The starting design is a nanobody (VHH) modelled against a YkgJ family cysteine cluster protein from Nitrosopumilaceae.

Target sequence: MLMFENLCGNCNHKNCCTDSAVPLVFSNDLQKIMKTEPVPEKYIQTKKINGKNIDTLKKKDNSIECVFWNAETSGCSIYESRPIDCRLYPFDIMYLNNSYHWIVYSCNENSDWKWSEKYLEFFESDEGFRELMKNIDIFTAHTKMILPEESKKTPFIILRKINWNDGDVL

Starting nanobody: QVQLVESGGGLVQPRGSLRLSCAASGFTSSINLVSWYRQAPGKEREMVSTIFFEIDYTNYSDSVKGRFTISRDNAKNTVYLHMNSLKPEDTAVYYCNAMTLSGFPWGQGTQVTVSS

Structure prediction before any mutation:
Amino acid sequence: MLMFENLCGNCNHKNCCTDSAVPLVFSNDLQKIMKTEPVPEKYIQTKKINGKNIDTLKKKDNSIECVFWNAETSGCSIYESRPIDCRLYPFDIMYLNNSYHWIVYSCNENSDWKWSEKYLEFFESDEGFRELMKNIDIFTAHTKMILPEESKKTPFIILRKINWNDGDVL
Amino acid sequence: QVQLVESGGGLVQPRGSLRLSCAASGFTSSINLVSWYRQAPGKEREMVSTIFFEIDYTNYSDSVKGRFTISRDNAKNTVYLHMNSLKPEDTAVYYCNAMTLSGFPWGQGTQVTVSS
């Protein structure tokens, strides 16, 4: 696991696997999950965001826990096959000032955040990132859905514009 | 709603071949992927093969890899399972299932019996 030593300054810990939000699942994500979890009906649900249908992971029945959260190990049972939404955490994407920006969920304004750049560049080169950018309007609408419910409790810092040429015409 | 109807099952000799069809009707543009499952008597239903509609990817269980091939014909709204080198342990009811925007509809199933 990569170290995020400057992430948590004076902020509360965040854990999307035991949170009200559920991760978005693209086709490239699903095909990776299906290698070990071959029955998507057990863990996929469809939600509407801004009039569009999107696929997400389910929560366990009557719980805030993601279907893949293992309380005994305090970890994700599909960690190596996590959707890109989960792999980005604590980073996320937000539409700001007519362009898409990388953000990080943190209140630590004293960090210079230089260490984050290698992760952002890695994500921008990842094959799954292409599918995310093709659906960036859905992805950022999903992010806004998460943020409004927890906006008062989930501080974030804007890092930089996304380095992506094919998606800038949106 | 999406409706699925399987066909092409039957009795076949060991090492024989068979092609199953999964014909889709209704709101077929909502289909993201189609999977074939099978259920042998007294056993749980298991995934056999999956074809994705939006990316170029197919998946197979280890028990059928190299012997079965999944494909689709968009003009006919049909997904096929081409089964070669059949074995008695392939005897089962085969079902197709679709992942759609409104749910996961199942077909009625088609029986495949490989004689011993």

Residues are numbered sequentially along each chain, not by an antibody scheme. The structures, and every verdict on whether a mutation helps, hurts or leaves binding alone, come from computation rather than measurement.

The nanobody lays its CDR2 residues T50, F52, I55 and Y57 against a target helix bearing S27, L30, Q31 and M34, while L33 of CDR1 also meets target L30. In CDR3, M99 reaches target L30 and D55, L101 touches target N53, and F104 rests on target P40, E41 and I44. Framework residues Y37, M47 and W106 contact the target's P38 to E41 stretch. Each mutant is built on and compared with the template, the best design so far.

## Mutant 1: N97R

Binder N97, in CDR3, makes no lasting contact with the target. Replacing it with arginine is predicted to weaken binding greatly. The mutant cannot be placed reliably on the target, so contacts offer no explanation, though a long, charged side chain may be hard to fit at the base of the loop.

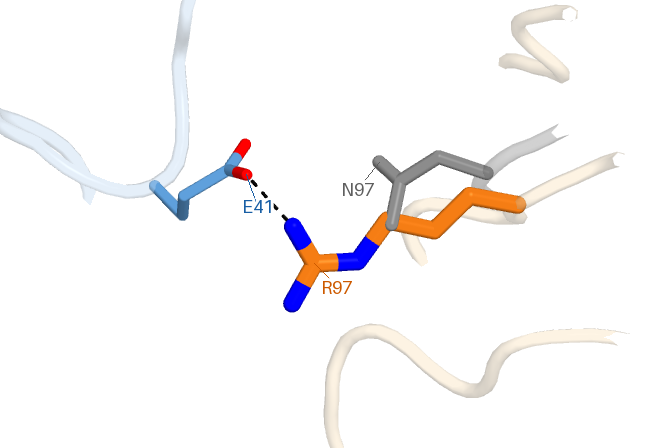
N97R near target E41, with the old side chain in gray, the new one in orange and the target in blue. Dashes in these pictures mark polar contacts in a single prediction; the text goes by what most predictions agree on, which may be fewer bonds.

## Mutant 2: N59F

In CDR2, N59 only grazes target M34. The predicted effect of phenylalanine here is strongly negative. No dependable binding arrangement emerges, and a rigid aromatic ring may be too bulky for the space beside the helix.

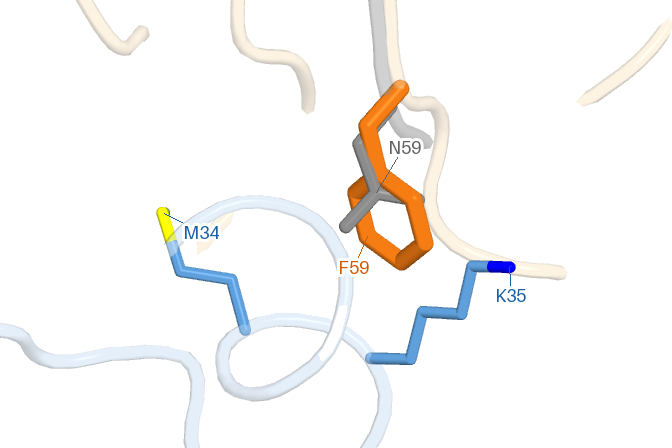
N59F beside target M34 and K35.

## Mutant 3: Y57F

Binder Y57 lies against target Q31, and Y57F removes only its hydroxyl. This is predicted to weaken binding, and the nanobody's placement becomes uncertain. A large, wholly nonpolar ring is plausibly a poor neighbour for a polar glutamine.

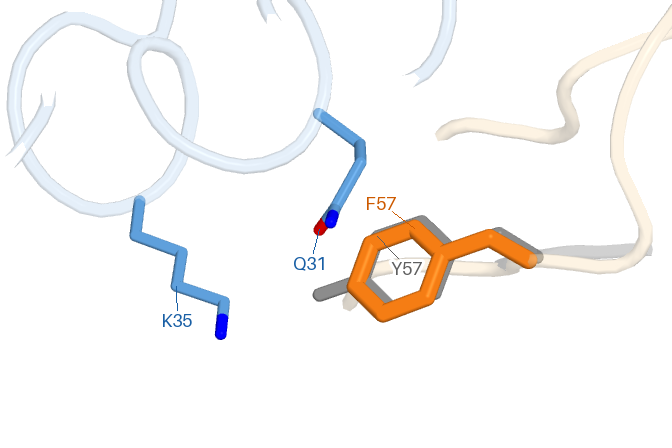
Y57F with target Q31 and K35.

## Mutant 4: I55N+F104P

Binder I55 touches target S27 and Q31, while binder F104 covers target P40, E41 and I44. Together the mutations have a negative predicted effect, and no trustworthy complex results. Both give up hydrophobic surface, and proline also constrains the backbone, but their separate shares of the loss are unknown.

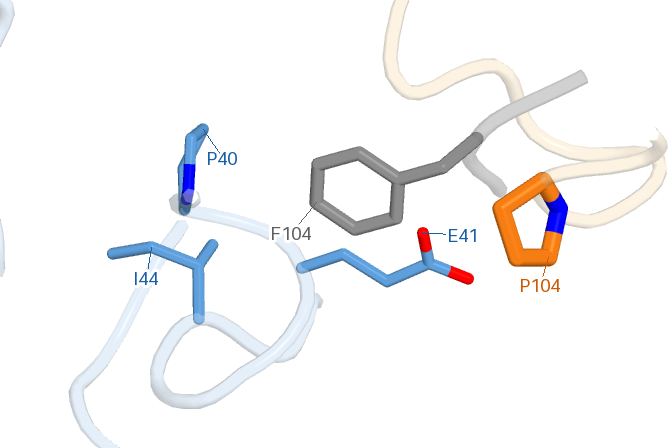
F104P, overlaid on the template's pose, with target P40, E41 and I44.

## Mutant 5: L101Q

L101 in CDR3 leans on N53 of a target strand. With glutamine in its place, binding is predicted to weaken. The model is too uncertain to show new contacts, but leucine's compact, nonpolar shape may sit on the strand better than a flexible amide.

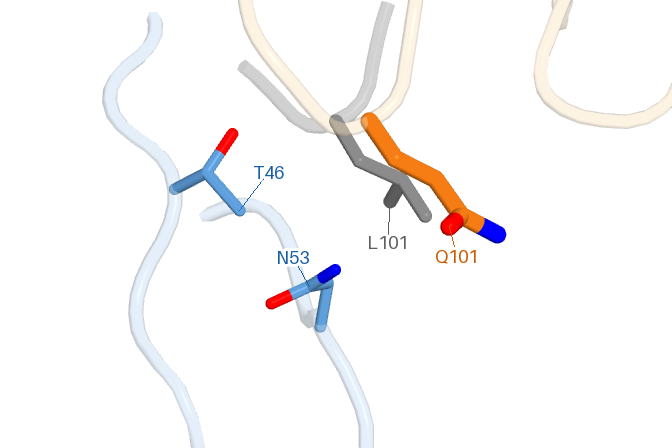
L101Q near target T46 and N53.

## Mutant 6: F104Y

This mutation adds a hydroxyl to the binder ring that rests on target P40, E41 and I44. It is predicted to weaken binding sharply, leaving no convincing fit to the target. Proline and isoleucine make this patch partly nonpolar, so the hydroxyl may be crowded or buried without a hydrogen-bond partner.

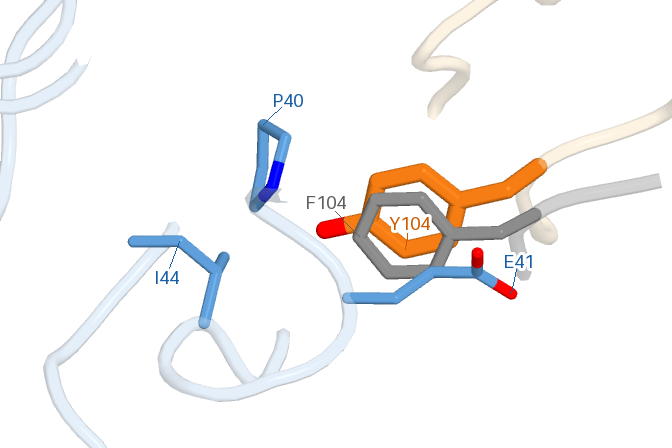
F104Y against target P40, E41 and I44.

## Mutant 7: S35N+Y57F

Binder S35, in CDR1, just brushes target M34, and binder Y57 contacts target Q31. The pair's predicted effect is strongly negative, and the binding geometry is unresolved. Because Y57F alone costs less, S35N probably adds harm, perhaps by crowding its neighbours.

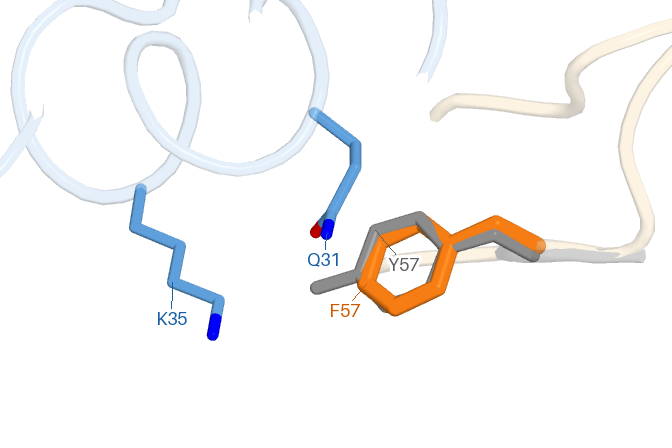
Y57F, superimposed on the template's pose, with target Q31 and K35.

## Mutant 8: Y57H+N97S

Here histidine replaces the binder tyrosine on target Q31, and serine replaces binder N97, which has no regular target partner. Predicted binding is essentially unchanged, so the starting design remains the template.

H57 keeps the packing against target Q31 and hydrogen-bonds to it, while S97 stays unengaged. Elsewhere, binder Y37 meets target P38, and binder N59 hydrogen-bonds to the backbone of target Q31. A polar ring seems acceptable at position 57, although the two mutations could offset each other.

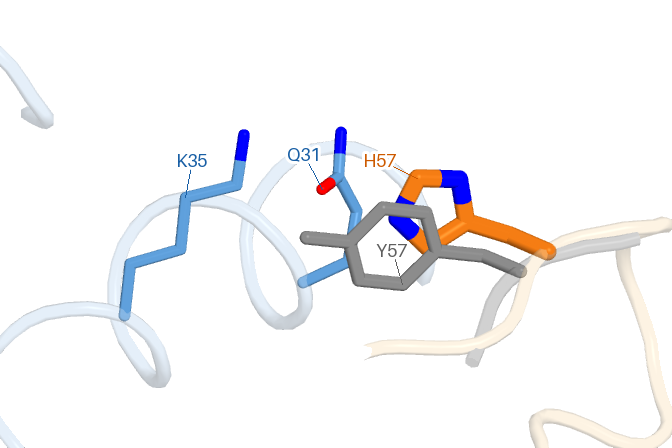
Y57H beside target Q31 and K35.

## Mutant 9: N32Q

N32 in CDR1 scarcely reaches target D55, and glutamine offers the same amide on a chain one carbon longer. The mutation is predicted to strengthen binding. Q32 forms a hydrogen bond to target D55, probably because the extra length brings the amide within range of the carboxylate. This mutant becomes the template.

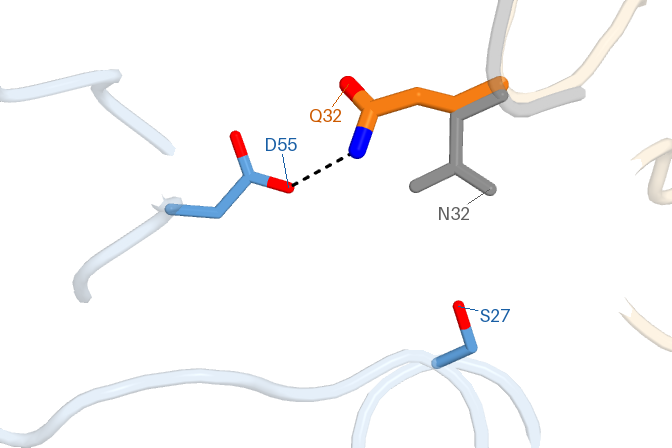
N32Q with target S27 and D55.

## Mutant 10: Y57N

The ring of binder Y57, still against target Q31, gives way to a small amide. The predicted effect is about neutral, and the template keeps its tyrosine.

N57 both touches and hydrogen-bonds to target Q31. Binder L33 and I55 gain contacts with target L30 and N28 respectively, and binder Y37 bonds to the backbone of target P38. However, the hydrogen bonds from binder Q32 to target D55 and from binder W106 to target E41 disappear, as does the contact of binder F104 with target I44. The gains and losses may simply cancel.

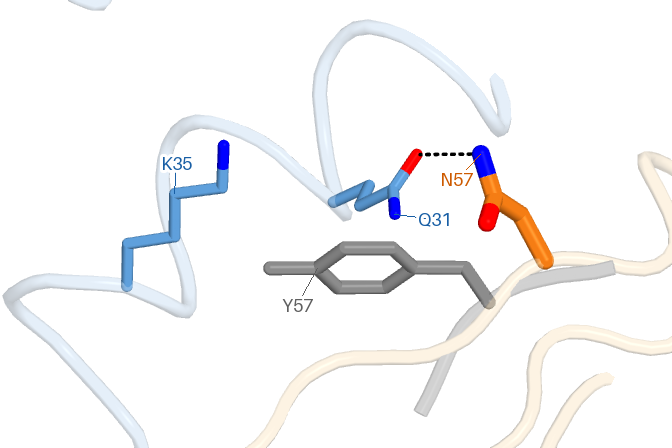
Y57N near target Q31 and K35.

## Mutant 11: I55F

Binder I55 sits on S27 and Q31 of the target helix. Phenylalanine at this position is predicted to weaken binding severely, and no reliable complex is found. Both residues are hydrophobic, which suggests that size or shape is the problem.

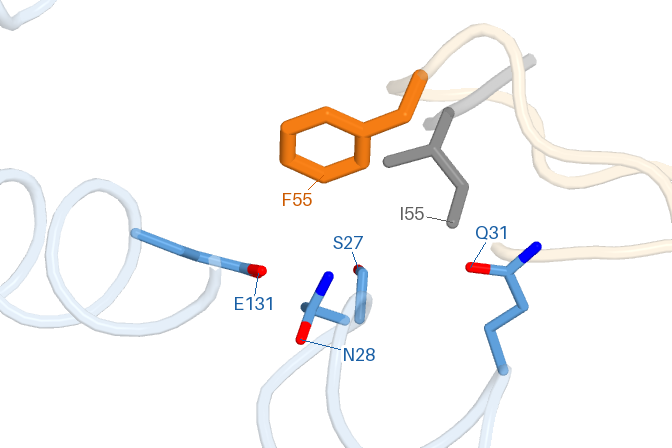
I55F among target S27, N28, Q31 and E131.

## Mutant 12: E54P

E54 in CDR2 hydrogen-bonds to target S27 and lies near the like-charged target E131. Proline has a large negative predicted effect, with the nanobody's position left in doubt. Any relief from charge repulsion is presumably outweighed by the lost hydrogen bond or by strain in the loop.

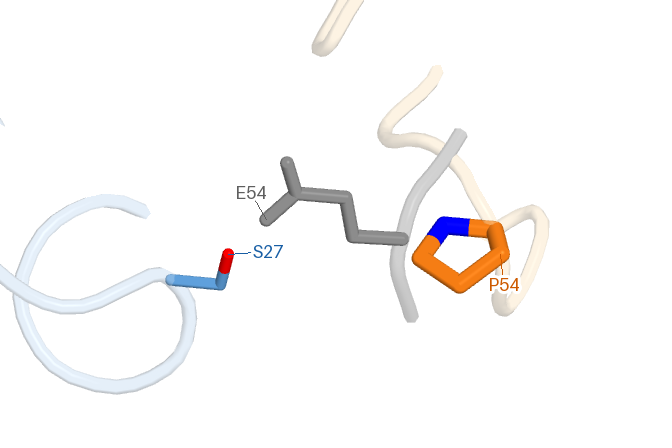
E54P, laid onto the template's pose, with target S27.

## Mutant 13: N59L

Leucine now replaces binder N59, which makes only glancing contact with target M34. The predicted effect is positive. L59 nestles against target M34 and K35, and binder Y37 gains a hydrogen bond to the backbone of target P38. Leucine likely matches the methionine and the hydrocarbon stem of the lysine without phenylalanine's bulk. The template now carries N32Q+N59L.

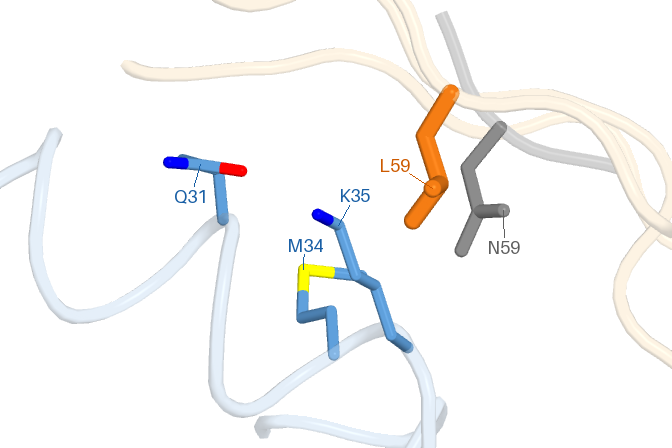
N59L beside target Q31, M34 and K35.

## Mutant 14: L59Y

The binder's new leucine, on target M34 and K35, is exchanged for tyrosine. Binding is predicted to weaken greatly. The nanobody shifts, and Y59 retains target K35 but loses M34. Together with N59F, this suggests that aromatic rings fit this site poorly.

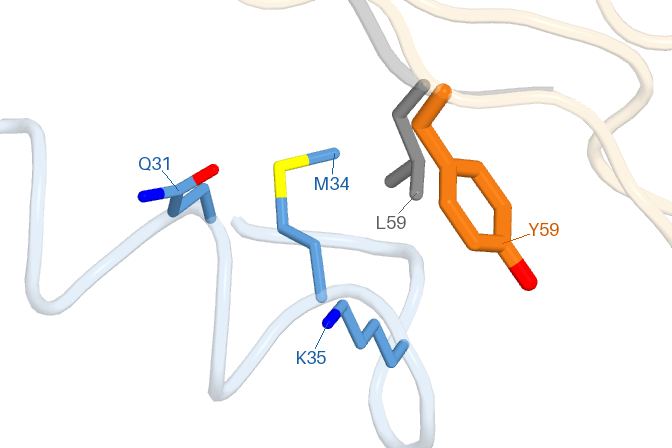
L59Y with target Q31, M34 and K35.

## Mutant 15: Y57A+M99K

In the current template, binder Y57 lies on target Q31 and hydrogen-bonds to both Q31 and K35, while binder M99 touches target L30, P40 and D55. The double mutation is predicted to strengthen binding, and both changes are kept.

A57 still touches target Q31. K99 stays against target L30 and forms a salt bridge with target D55, which loses its hydrogen bond from binder Q32. Lysine supplies both a nonpolar stem and a complementary charge, a plausible source of the gain, but neither mutation is tested alone.

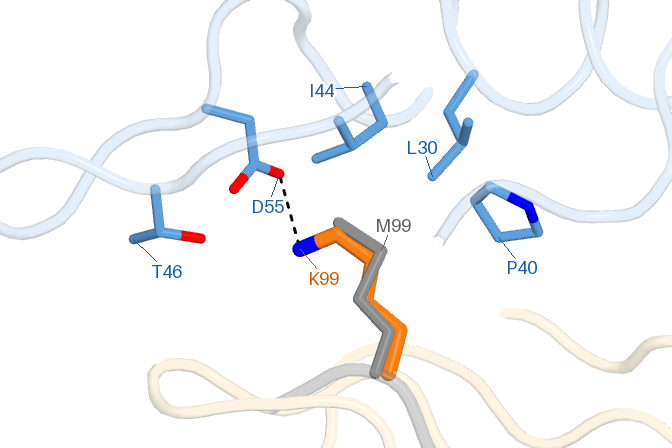
M99K among target L30, P40, I44, T46 and D55.

## The resulting design and what the target favors

The best design carries N32Q+Y57A+N59L+M99K. It is predicted to bind far more strongly than the starting nanobody, though its modelled interface is only moderately certain.

Final nanobody: QVQLVESGGGLVQPRGSLRLSCAASGFTSSIQLVSWYRQAPGKEREMVSTIFFEIDATLYSDSVKGRFTISRDNAKNTVYLHMNSLKPEDTAVYYCNAKTLSGFPWGQGTQVTVSS

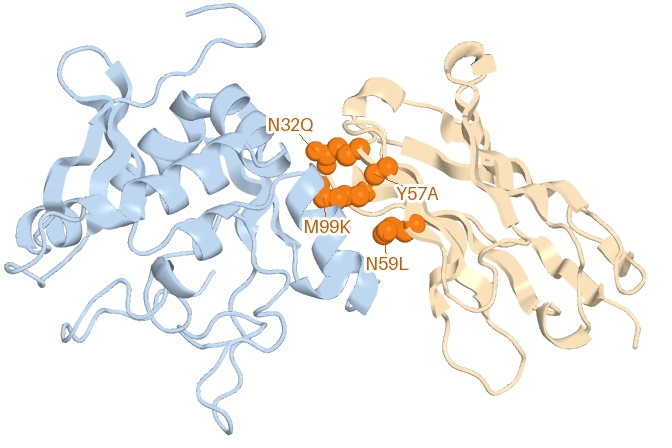
The final complex, with the target in pale blue, the binder in pale orange and the side chains that differ from the start as orange spheres.

Along the target helix, the predictions favor closely fitted, mostly nonpolar side chains. Binder L33, T50 and F52, none of which is varied here, cover target L30 and M34, with isoleucine at binder position 55 and leucine at 59 on either side. Position 57, facing target Q31, accepts asparagine and, alongside other mutations, histidine or alanine.

Target D55 appears to reward a partner long enough to reach it, whether glutamine at binder position 32 or, in combination with Y57A, lysine at 99. The predictions also favor keeping binder E54 by target S27, phenylalanine at 104 on the target's P40 to I44 patch, and leucine at 101, although that residue is not a clear contact in the final model. Framework Y37 and M47 complete the interface at target P38.

The changes they disfavor are aromatic rings at binder positions 55 and 59, phenylalanine at 57, proline at 54, arginine at 97, glutamine at 101 and an added hydroxyl at 104.